Reshaping a minibinder for a FliH/HrpE protein

The target is a flagellar assembly protein FliH/type III secretion system HrpE domain-containing protein from Solirubrobacterales, possibly just one domain of it. Its site is mostly helical, with nonpolar and charged residues side by side.

Target sequence: MGLLEAQQHIAPAISALQQAAAELGAERDRVCAAVESAAVQLGLKIAEQALAAAVAADPVVVVDVVRGALRRLVERDRVTVLVNPEDLDLVREASERLVAELGGIEHCDVQAERRVARGGAIVRTVDGEVDATLATKLSRAREVLEAELRRA

Starting binder, 92 residues: DDDEAEEARSILLELIGLLMALLEKLREETDDDENKEELEELIEELEELDEMIKSNEASPRRIAIMLVRIMVKIGVLLIRMQAQNSRRRRRS

Predicted complex (target, then binder):
């Protein structure tokens, strides 16, 4: 009677225990990832609501957003600026100054778009568009956070 | 892939900037000393995280975990502050 016989009796139980521990660890990791993803979504939703309220209290910030979006365009000879209807007059009043300040803009048309939240803008040219909305910035952030949290 | 990592860093830095702007505005608007102190601590945590991203001192996963923790703290604080404001308005 030797140690080899005892090990053969015990080895299947040890292996099963090791496998169960590994499976439990993997399930824990999945639950943690789901909780983290939910926390990201909740935190970003709260930030979106609070920041939208802050933008509403200081509406001139939309002019800075439009300026930044226009500055990022390589070709801005003819542009269309889409803003929330409640920001329309403010951006139109500022558009002549922005055109003079930035240069290279022959035509700038400011239009209302209900889908664009206050404080945000979408700027279009023949070559493309710049989406400078808060929703897009937060959506990109959510995607990055969720992707990094999923990494093993 | 350097382009993918650089884009992730840029996006996270934008989110951190938005959160700091939110907390700064809330700090200016609140009168409660305990809330001001907690807001200040959260801003400092975000500033530290901003520096870690810029200096490339931590993995993107570690940065994401730290940022999510901060975001949860912010959410809890905002809910608590809203409840406090509701009680104050009823006392008048």
């Amino acid at each position: 009677m030797g140690l080899l016989e005892a090990q053969q009796h015990i080895a299947p139980a040890i292996s099963a225990l090791q496998q169960a521990a590994a499976e439990l660890g993997a399930e824990r990791d999945r639950v943690c990832a789901a909780v983290e993803s939910a926390a990201v979504q909740l935190g970003l939703k709260i930030a979106e609501q609070a920041l939208a309220a802050a933008v509403a209290a200081d509406p001139v910030v939309v002019v800075d957003v439009v300026r930044g979006a226009l500055r990022r365009l390589v070709e801005r000879d003819r542009v269309t600026v889409l803003v929330n209807p409640e920001d329309l007059d403010l951006v139109r009043e500022a558009s002549e100054r922005l055109v003079a300040e930035l240069g290279g803009i022959e035509h700038c048309d400011v239009q209302a778009e209900r889908r664009v939240a206050r404080g945000g803008a979408i700027v279009r040219t023949v070559d493309g568009e710049v989406d400078a909305t808060l929703a897009t910035k937060l959506s990109r952030a959510r995607e990055v956070l969720e992707a990094e949290l999923r990494r093993a | 892939d350097d382009d993918e990592a650089e884009e992730a860093r840029s996006i996270l830095l934008e989110l951190i900037g938005l959160l700091m702007a939110l907390l700064e505005k809330l700090r200016e608007e609140t009168d409660d000393d305990e809330n001001k102190e907690e807001l200040e601590e959260l801003i400092e945590e975000l500033e530290e995280l901003d520096e870690m991203i810029k200096s490339n001192e931590a993995s993107p996963r570690r940065i994401a975990i730290m940022l999510v923790r901060i975001m949860v703290k912010i959410g809890v604080l905002l809910i608590r502050m809203q409840a406090q404001n509701s009680r104050r308005r009823r006392r008048s």

All structures and outcomes here come from computation, and no affinity is measured. Each mutant edits the parent, the best binder so far.

1. What happens with phenylalanine in place of Ala8, lysine in place of Leu19, aspartate in place of Gly75 and alanine in place of Leu78? The first three graze the target's Val144, Ala47 and Ile46 respectively, and Leu78 rests on Ile46. Computed binding goes down, and no reliable pose emerges. New charges beside nonpolar surface may be costly.

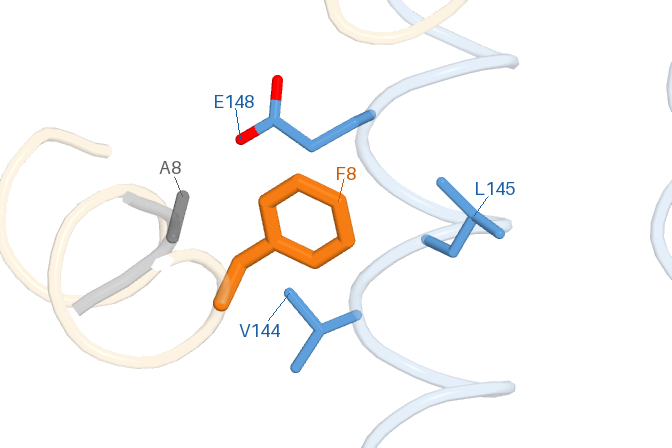
Phenylalanine in place of Ala8 near target Val144, Leu145 and Glu148, with old side chains gray, new ones orange and target residues blue. These views use one predicted model apiece and draw its polar contacts as dashes; the discussion ignores those that don't recur across predictions.

2. How about isoleucine in place of Leu18 and methionine in place of Ala64? These positions meet the target's Leu51 and Glu148. The calculation disfavors the pair. With the placement uncertain, contacts cannot say why.

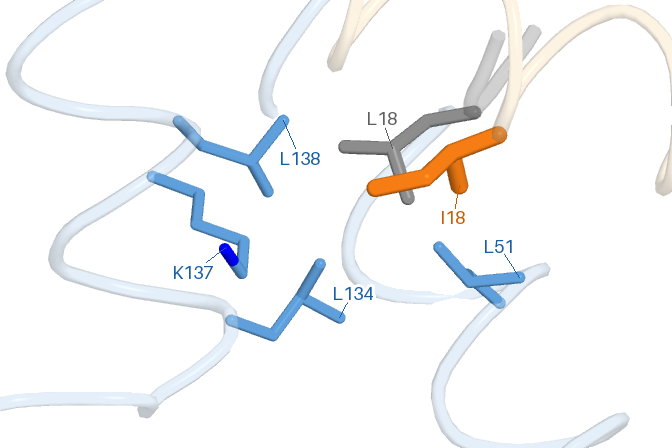
Isoleucine in place of Leu18, overlaid on the parent near target Leu51 and Lys137.

3. What of threonine in place of Leu15 and tyrosine in place of Lys25? Leu15 nestles against the target's Leu44, Ala141 and Leu145, while Lys25 skims Ala54. Predicted affinity decreases, with no dependable pose. Small, polar threonine probably covers that oily patch poorly.

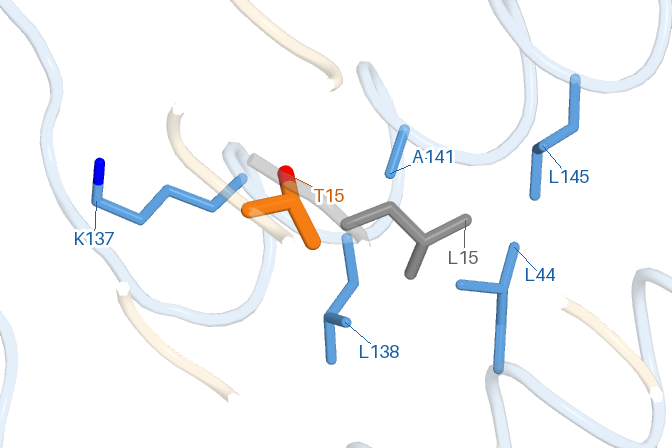
Threonine in place of Leu15 near target Leu44, Ala141 and Leu145.

4. What follows from tyrosine in place of Leu12 and leucine in place of Met71? Leu12 lies on the target's Val144 and Leu145, and Met71 spans Gly43, Leu44 and Leu145. Computed binding is about unchanged, so the parent stays. Tyr12 keeps both partners, but Leu71 keeps only Gly43. Small packing gains by binder Leu22 and Val68 may offset this and the lost contacts of Arg61 and Leu78.

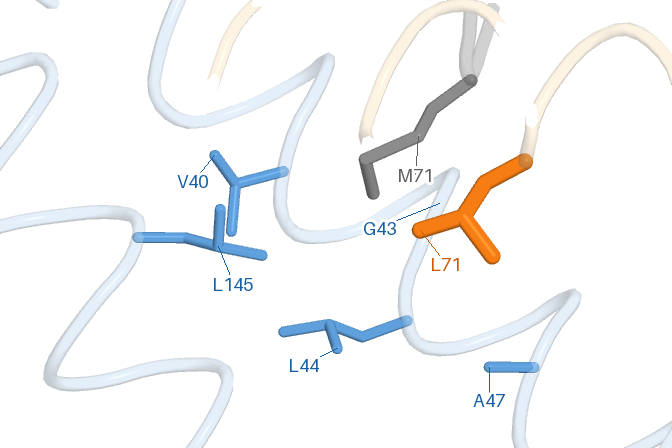
Leucine in place of Met71 near target Gly43, Leu44 and Leu145.

5. What about glycine in place of Glu7, glutamine in place of Leu15, lysine in place of Leu22 and proline in place of Arg61? Glu7 forms a salt bridge with the target's Arg140, the leucines cover its nonpolar patch and Ala50, and Arg61 hydrogen-bonds to the backbone of Arg151. The set is computed to be unfavorable, and docking is uncertain. Giving up polar links and hydrophobic packing together plausibly costs too much.

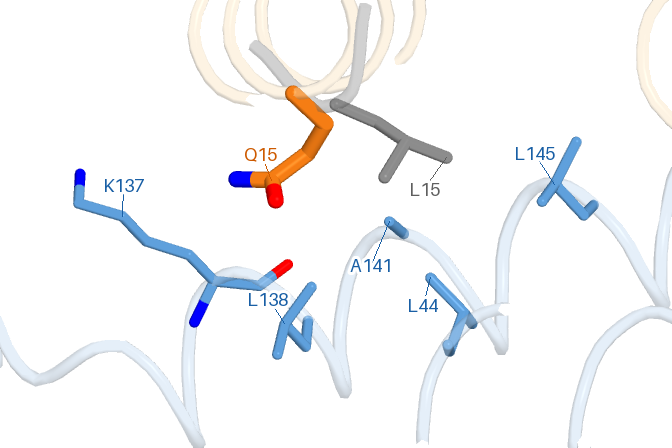
Glutamine in place of Leu15, overlaid on the parent near target Leu44 and Ala141.

6. How does the binder take glutamine in place of both Glu7 and Arg61, isoleucine in place of Val68 and leucine in place of Met71? The charged residues link to the target's Arg140 and Arg151, Val68 touches Val40 and Leu149, and Met71 lies over Gly43. Computed binding goes down, leaving no clear pose. Mutant 4 tolerates Leu71, so that edit alone seems an unlikely cause.

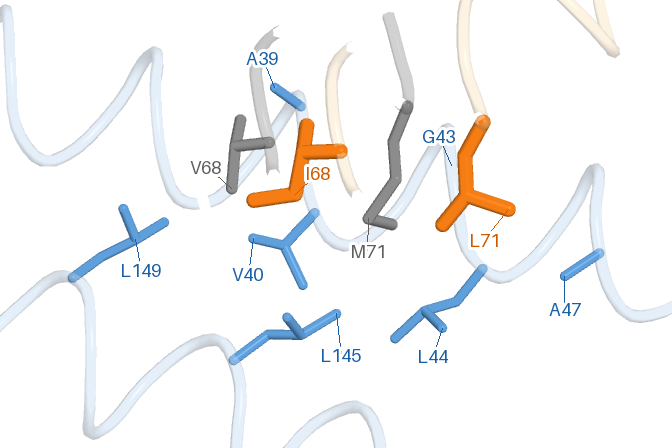
Isoleucine in place of Val68 and leucine in place of Met71 near target Val40 and Gly43.

7. And arginine in place of Glu7, glutamate in place of Ala8, alanine in place of Leu12 and histidine in place of Arg61? The originals reach the target's Arg140, Val144, Leu145 and Arg151. Predicted affinity decreases, and the pose is unresolved. Arg7 could repel Arg140, while Ala12 offers less packing surface.

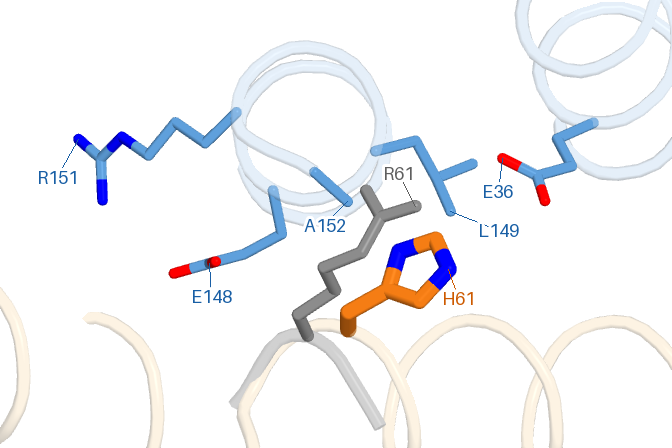
Histidine in place of Arg61 near target Glu36, Leu149 and Arg151.

8. What comes of tyrosine in place of each of Leu15, Lys25 and Ala64, with histidine in place of Ile65? Leu15 and Ala64 sit against the target's Leu44 patch and Glu148, while the others brush Ala54 and Leu149. This mutant is disfavored by the calculation and has no trustworthy pose. So many new rings may crowd the interface.

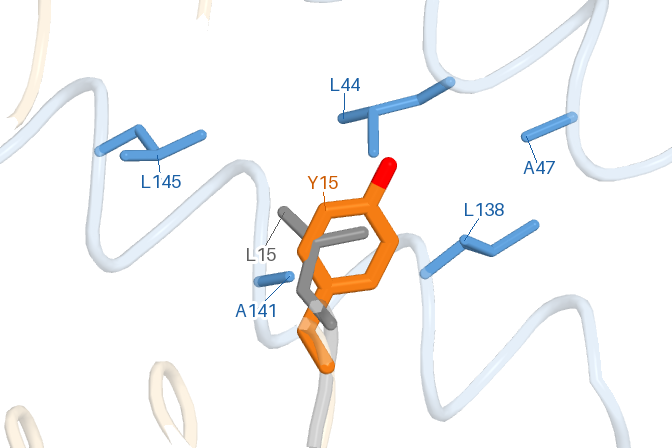
Tyrosine in place of Leu15 near target Leu44, Ala141 and Leu145.

9. How do alanine in place of Arg61 and phenylalanine in place of Met71 fare? Arg61 bonds to the target's Arg151 backbone, and Met71 covers Gly43, Leu44 and Leu145. Computed binding goes down, without a settled placement. A rigid ring may fit over Gly43 less easily than methionine or leucine does.

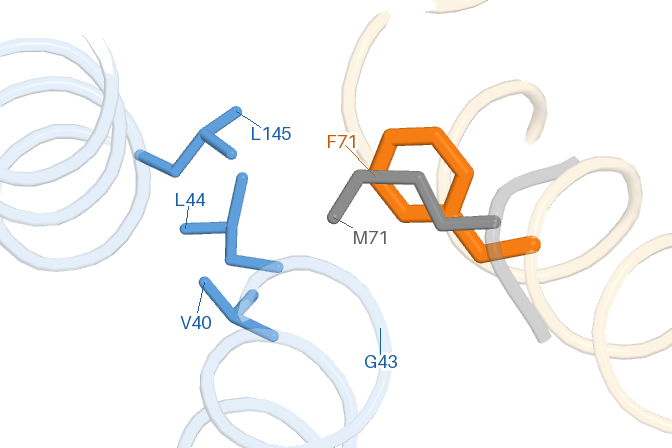
Phenylalanine in place of Met71, overlaid on the parent near target Gly43 and Leu44.

10. What about isoleucine in place of Glu7, valine in place of Leu15, methionine in place of Leu18 and glutamine in place of Pro60? Their target partners include Arg140, Leu44, Leu51 and, faintly, Glu148. The combination is computed to be unfavorable, with the pose in doubt. Losing a salt bridge and shortening position 15 could both contribute.

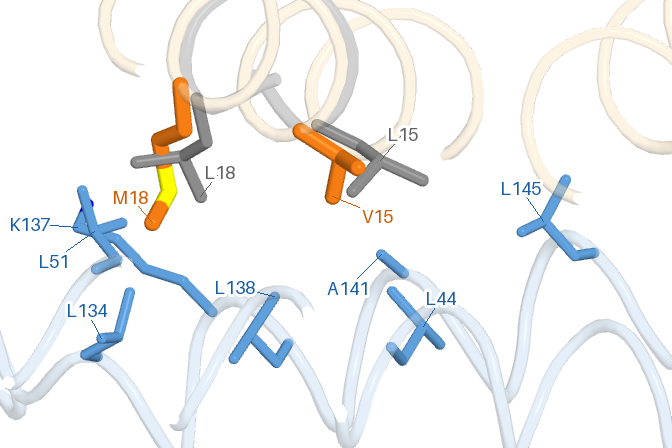
Methionine in place of Leu18 and valine in place of Leu15, overlaid on the parent near target Leu51 and Leu44.

11. What happens with aspartate in place of Leu18 and tyrosine in place of Leu22? The leucines lean on the target's Leu51 and Ala50. Predicted affinity increases sharply, and this becomes the parent. Asp18 keeps Leu51 and adds a salt bridge to Lys137, while Tyr22 covers both Ala50 and Ala54, whose small side chains leave room for a ring. Binder Ala8 and Leu19 gain packing, though Arg61 loses its bond to Arg151 and Leu78 leaves Ile46. Charge pairing and broader coverage probably help, but their shares cannot be separated.

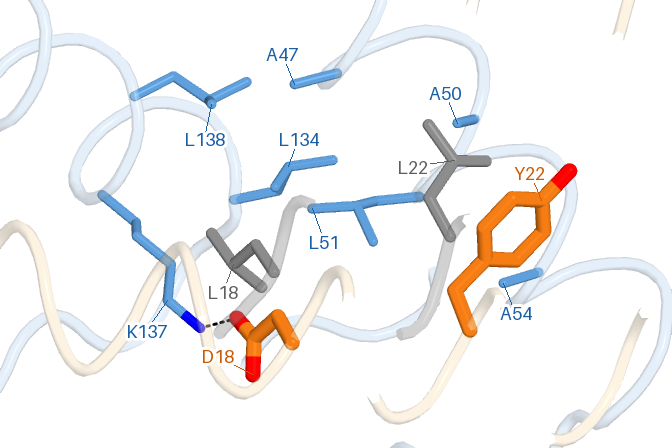
Aspartate in place of Leu18 and tyrosine in place of Leu22 near target Lys137, Ala50 and Ala54.

12. How about arginine in place of Glu14 and valine in place of Leu67? Glu14 also pairs with the target's Lys137, and Leu67 just reaches Leu145. Computed binding goes down steeply, and no credible pose remains. Turning an attraction to Lys137 into repulsion is the likeliest explanation.

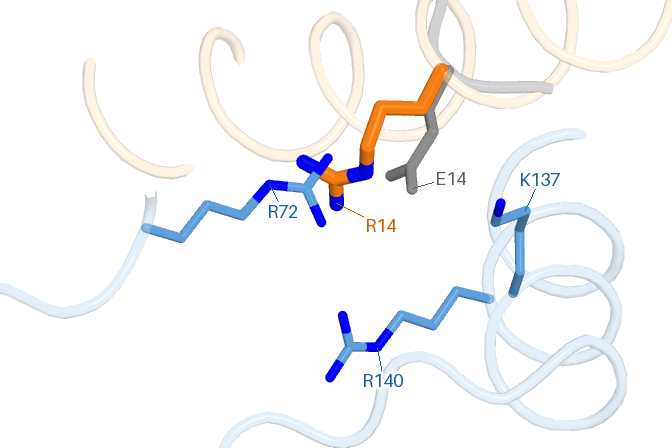
Arginine in place of Glu14, overlaid on the parent near target Arg72, Lys137 and Arg140.

13. What of arginine in place of Ala5, phenylalanine in place of Tyr22, isoleucine in place of Val68 and threonine in place of Ile79? Tyr22 covers the target's Ala50 and Ala54, Val68 meets Ala39 and Val40, and the others have no lasting contact. The calculation favors this mutant, and all four edits carry forward. Phe22 and Ile68 keep the same partners, Thr79 makes no stable contact, and Arg5 approaches the like-charged Arg151. Snugger nonpolar packing is possible, but the contacts do not explain the gain.

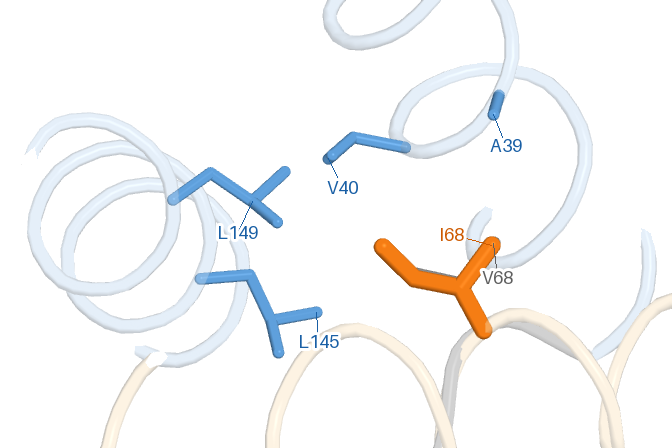
Isoleucine in place of Val68 near target Ala39 and Val40.

14. What follows from tyrosine in place of each of Leu15, Ile63 and Met71, plus methionine in place of Ala64? Leu15 now lightly touches the target's nonpolar patch, Ile63 grazes Glu148, Met71 covers Gly43 and Leu44, and Ala64 meets Leu149. Predicted affinity decreases greatly, with no reliable pose. Added bulk may hold the helices apart.

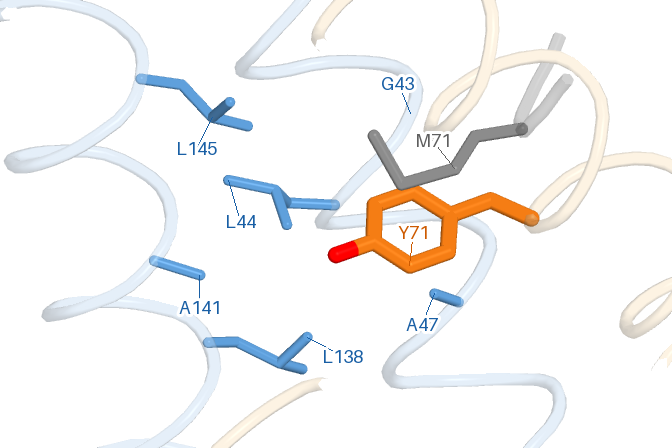
Tyrosine in place of Met71 near target Gly43, Leu44 and Ala47.

15. And arginine in place of Glu7, aspartate in place of Glu34, and alanine in place of both Ile74 and Gly75? Neither glutamate holds a steady contact in this parent, while Ile74 presses on the target's Ile46 and Gly75 skims it. The set is computed to be strongly unfavorable. The binder shifts, bringing Ala75 onto the target's Ala50 and Leu51. Despite new contacts, including a salt bridge from binder Glu4 to Arg151, its Ile11, Asp18 and Leu19 each lose a partner. Ile74 and Gly75 may help set the alignment.

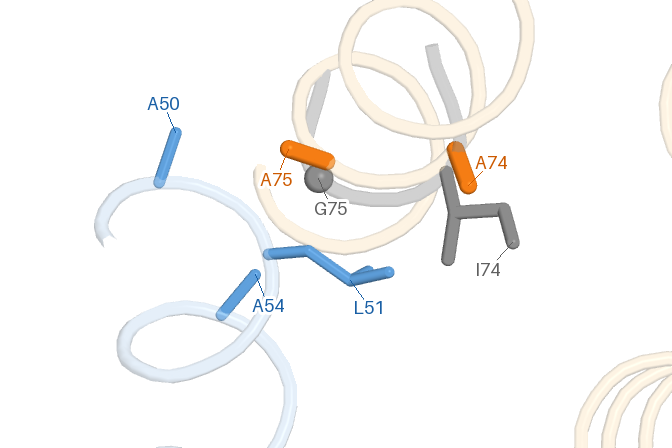
Alanine in place of Ile74 and Gly75 near target Ala50 and Leu51, with the parent overlaid on the mutant.

16. What comes of methionine in place of Arg5, valine in place of Ile11, and tyrosine in place of both Phe22 and Pro60? Arg5 is near the target's Arg151, Ile11 lies on Arg140, Ala141 and Val144, Phe22 covers Ala50 and Ala54, and Pro60 meets Glu148. Computed binding goes far down. Met5 brushes Glu148, the other three keep their partners, and binder Lys25 gains a salt bridge to Asp58. Binder Val72 and Ile74, however, leave the target's Leu42 and Ile46, which may account for some of the drop.

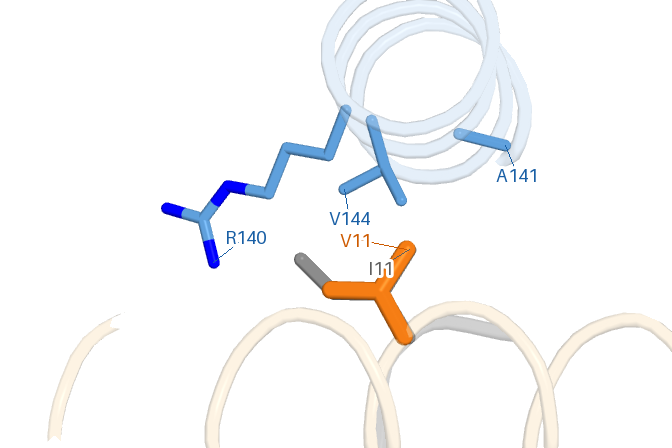
Valine in place of Ile11 near target Arg140, Ala141 and Val144.

The best design overall is mutant 13, with far higher predicted affinity than the start and a confidently modelled interface. It carries Arg5, Asp18, Phe22, Ile68 and Thr79.

Final binder: DDDEREEARSILLELIGDLMAFLEKLREETDDDENKEELEELIEELEELDEMIKSNEASPRRIAIMLIRIMVKIGVLLTRMQAQNSRRRRRS

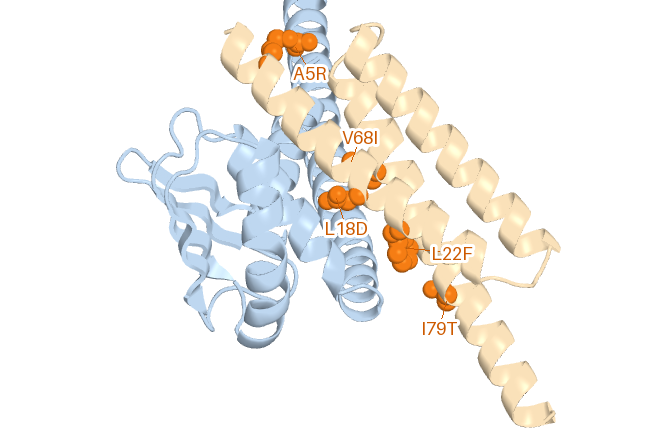
The final complex, with the target pale blue, the binder pale orange and side chains that differ from the start as orange spheres.

So what does this target want? On the binder's first helix, the predictions favor acidic residues at 14 and 18 facing the target's Lys137, and an aromatic ring at 22 over Ala50 and Ala54. Nonpolar Ile11, Leu12 and Leu19 cover the target's Ala141, Val144, Leu145, Ala47 and Leu51. On the third helix, aliphatic side chains at 68, 71, 72 and 74 follow the target from Ala39 to Ile46, while binder Arg61 pairs with its Glu36.

The predictions argue against positive charge at 14, replacing Leu15, rings at 71, and enlarging Ala64 or Gly75. Every mutant combines several edits, so these preferences are inferences.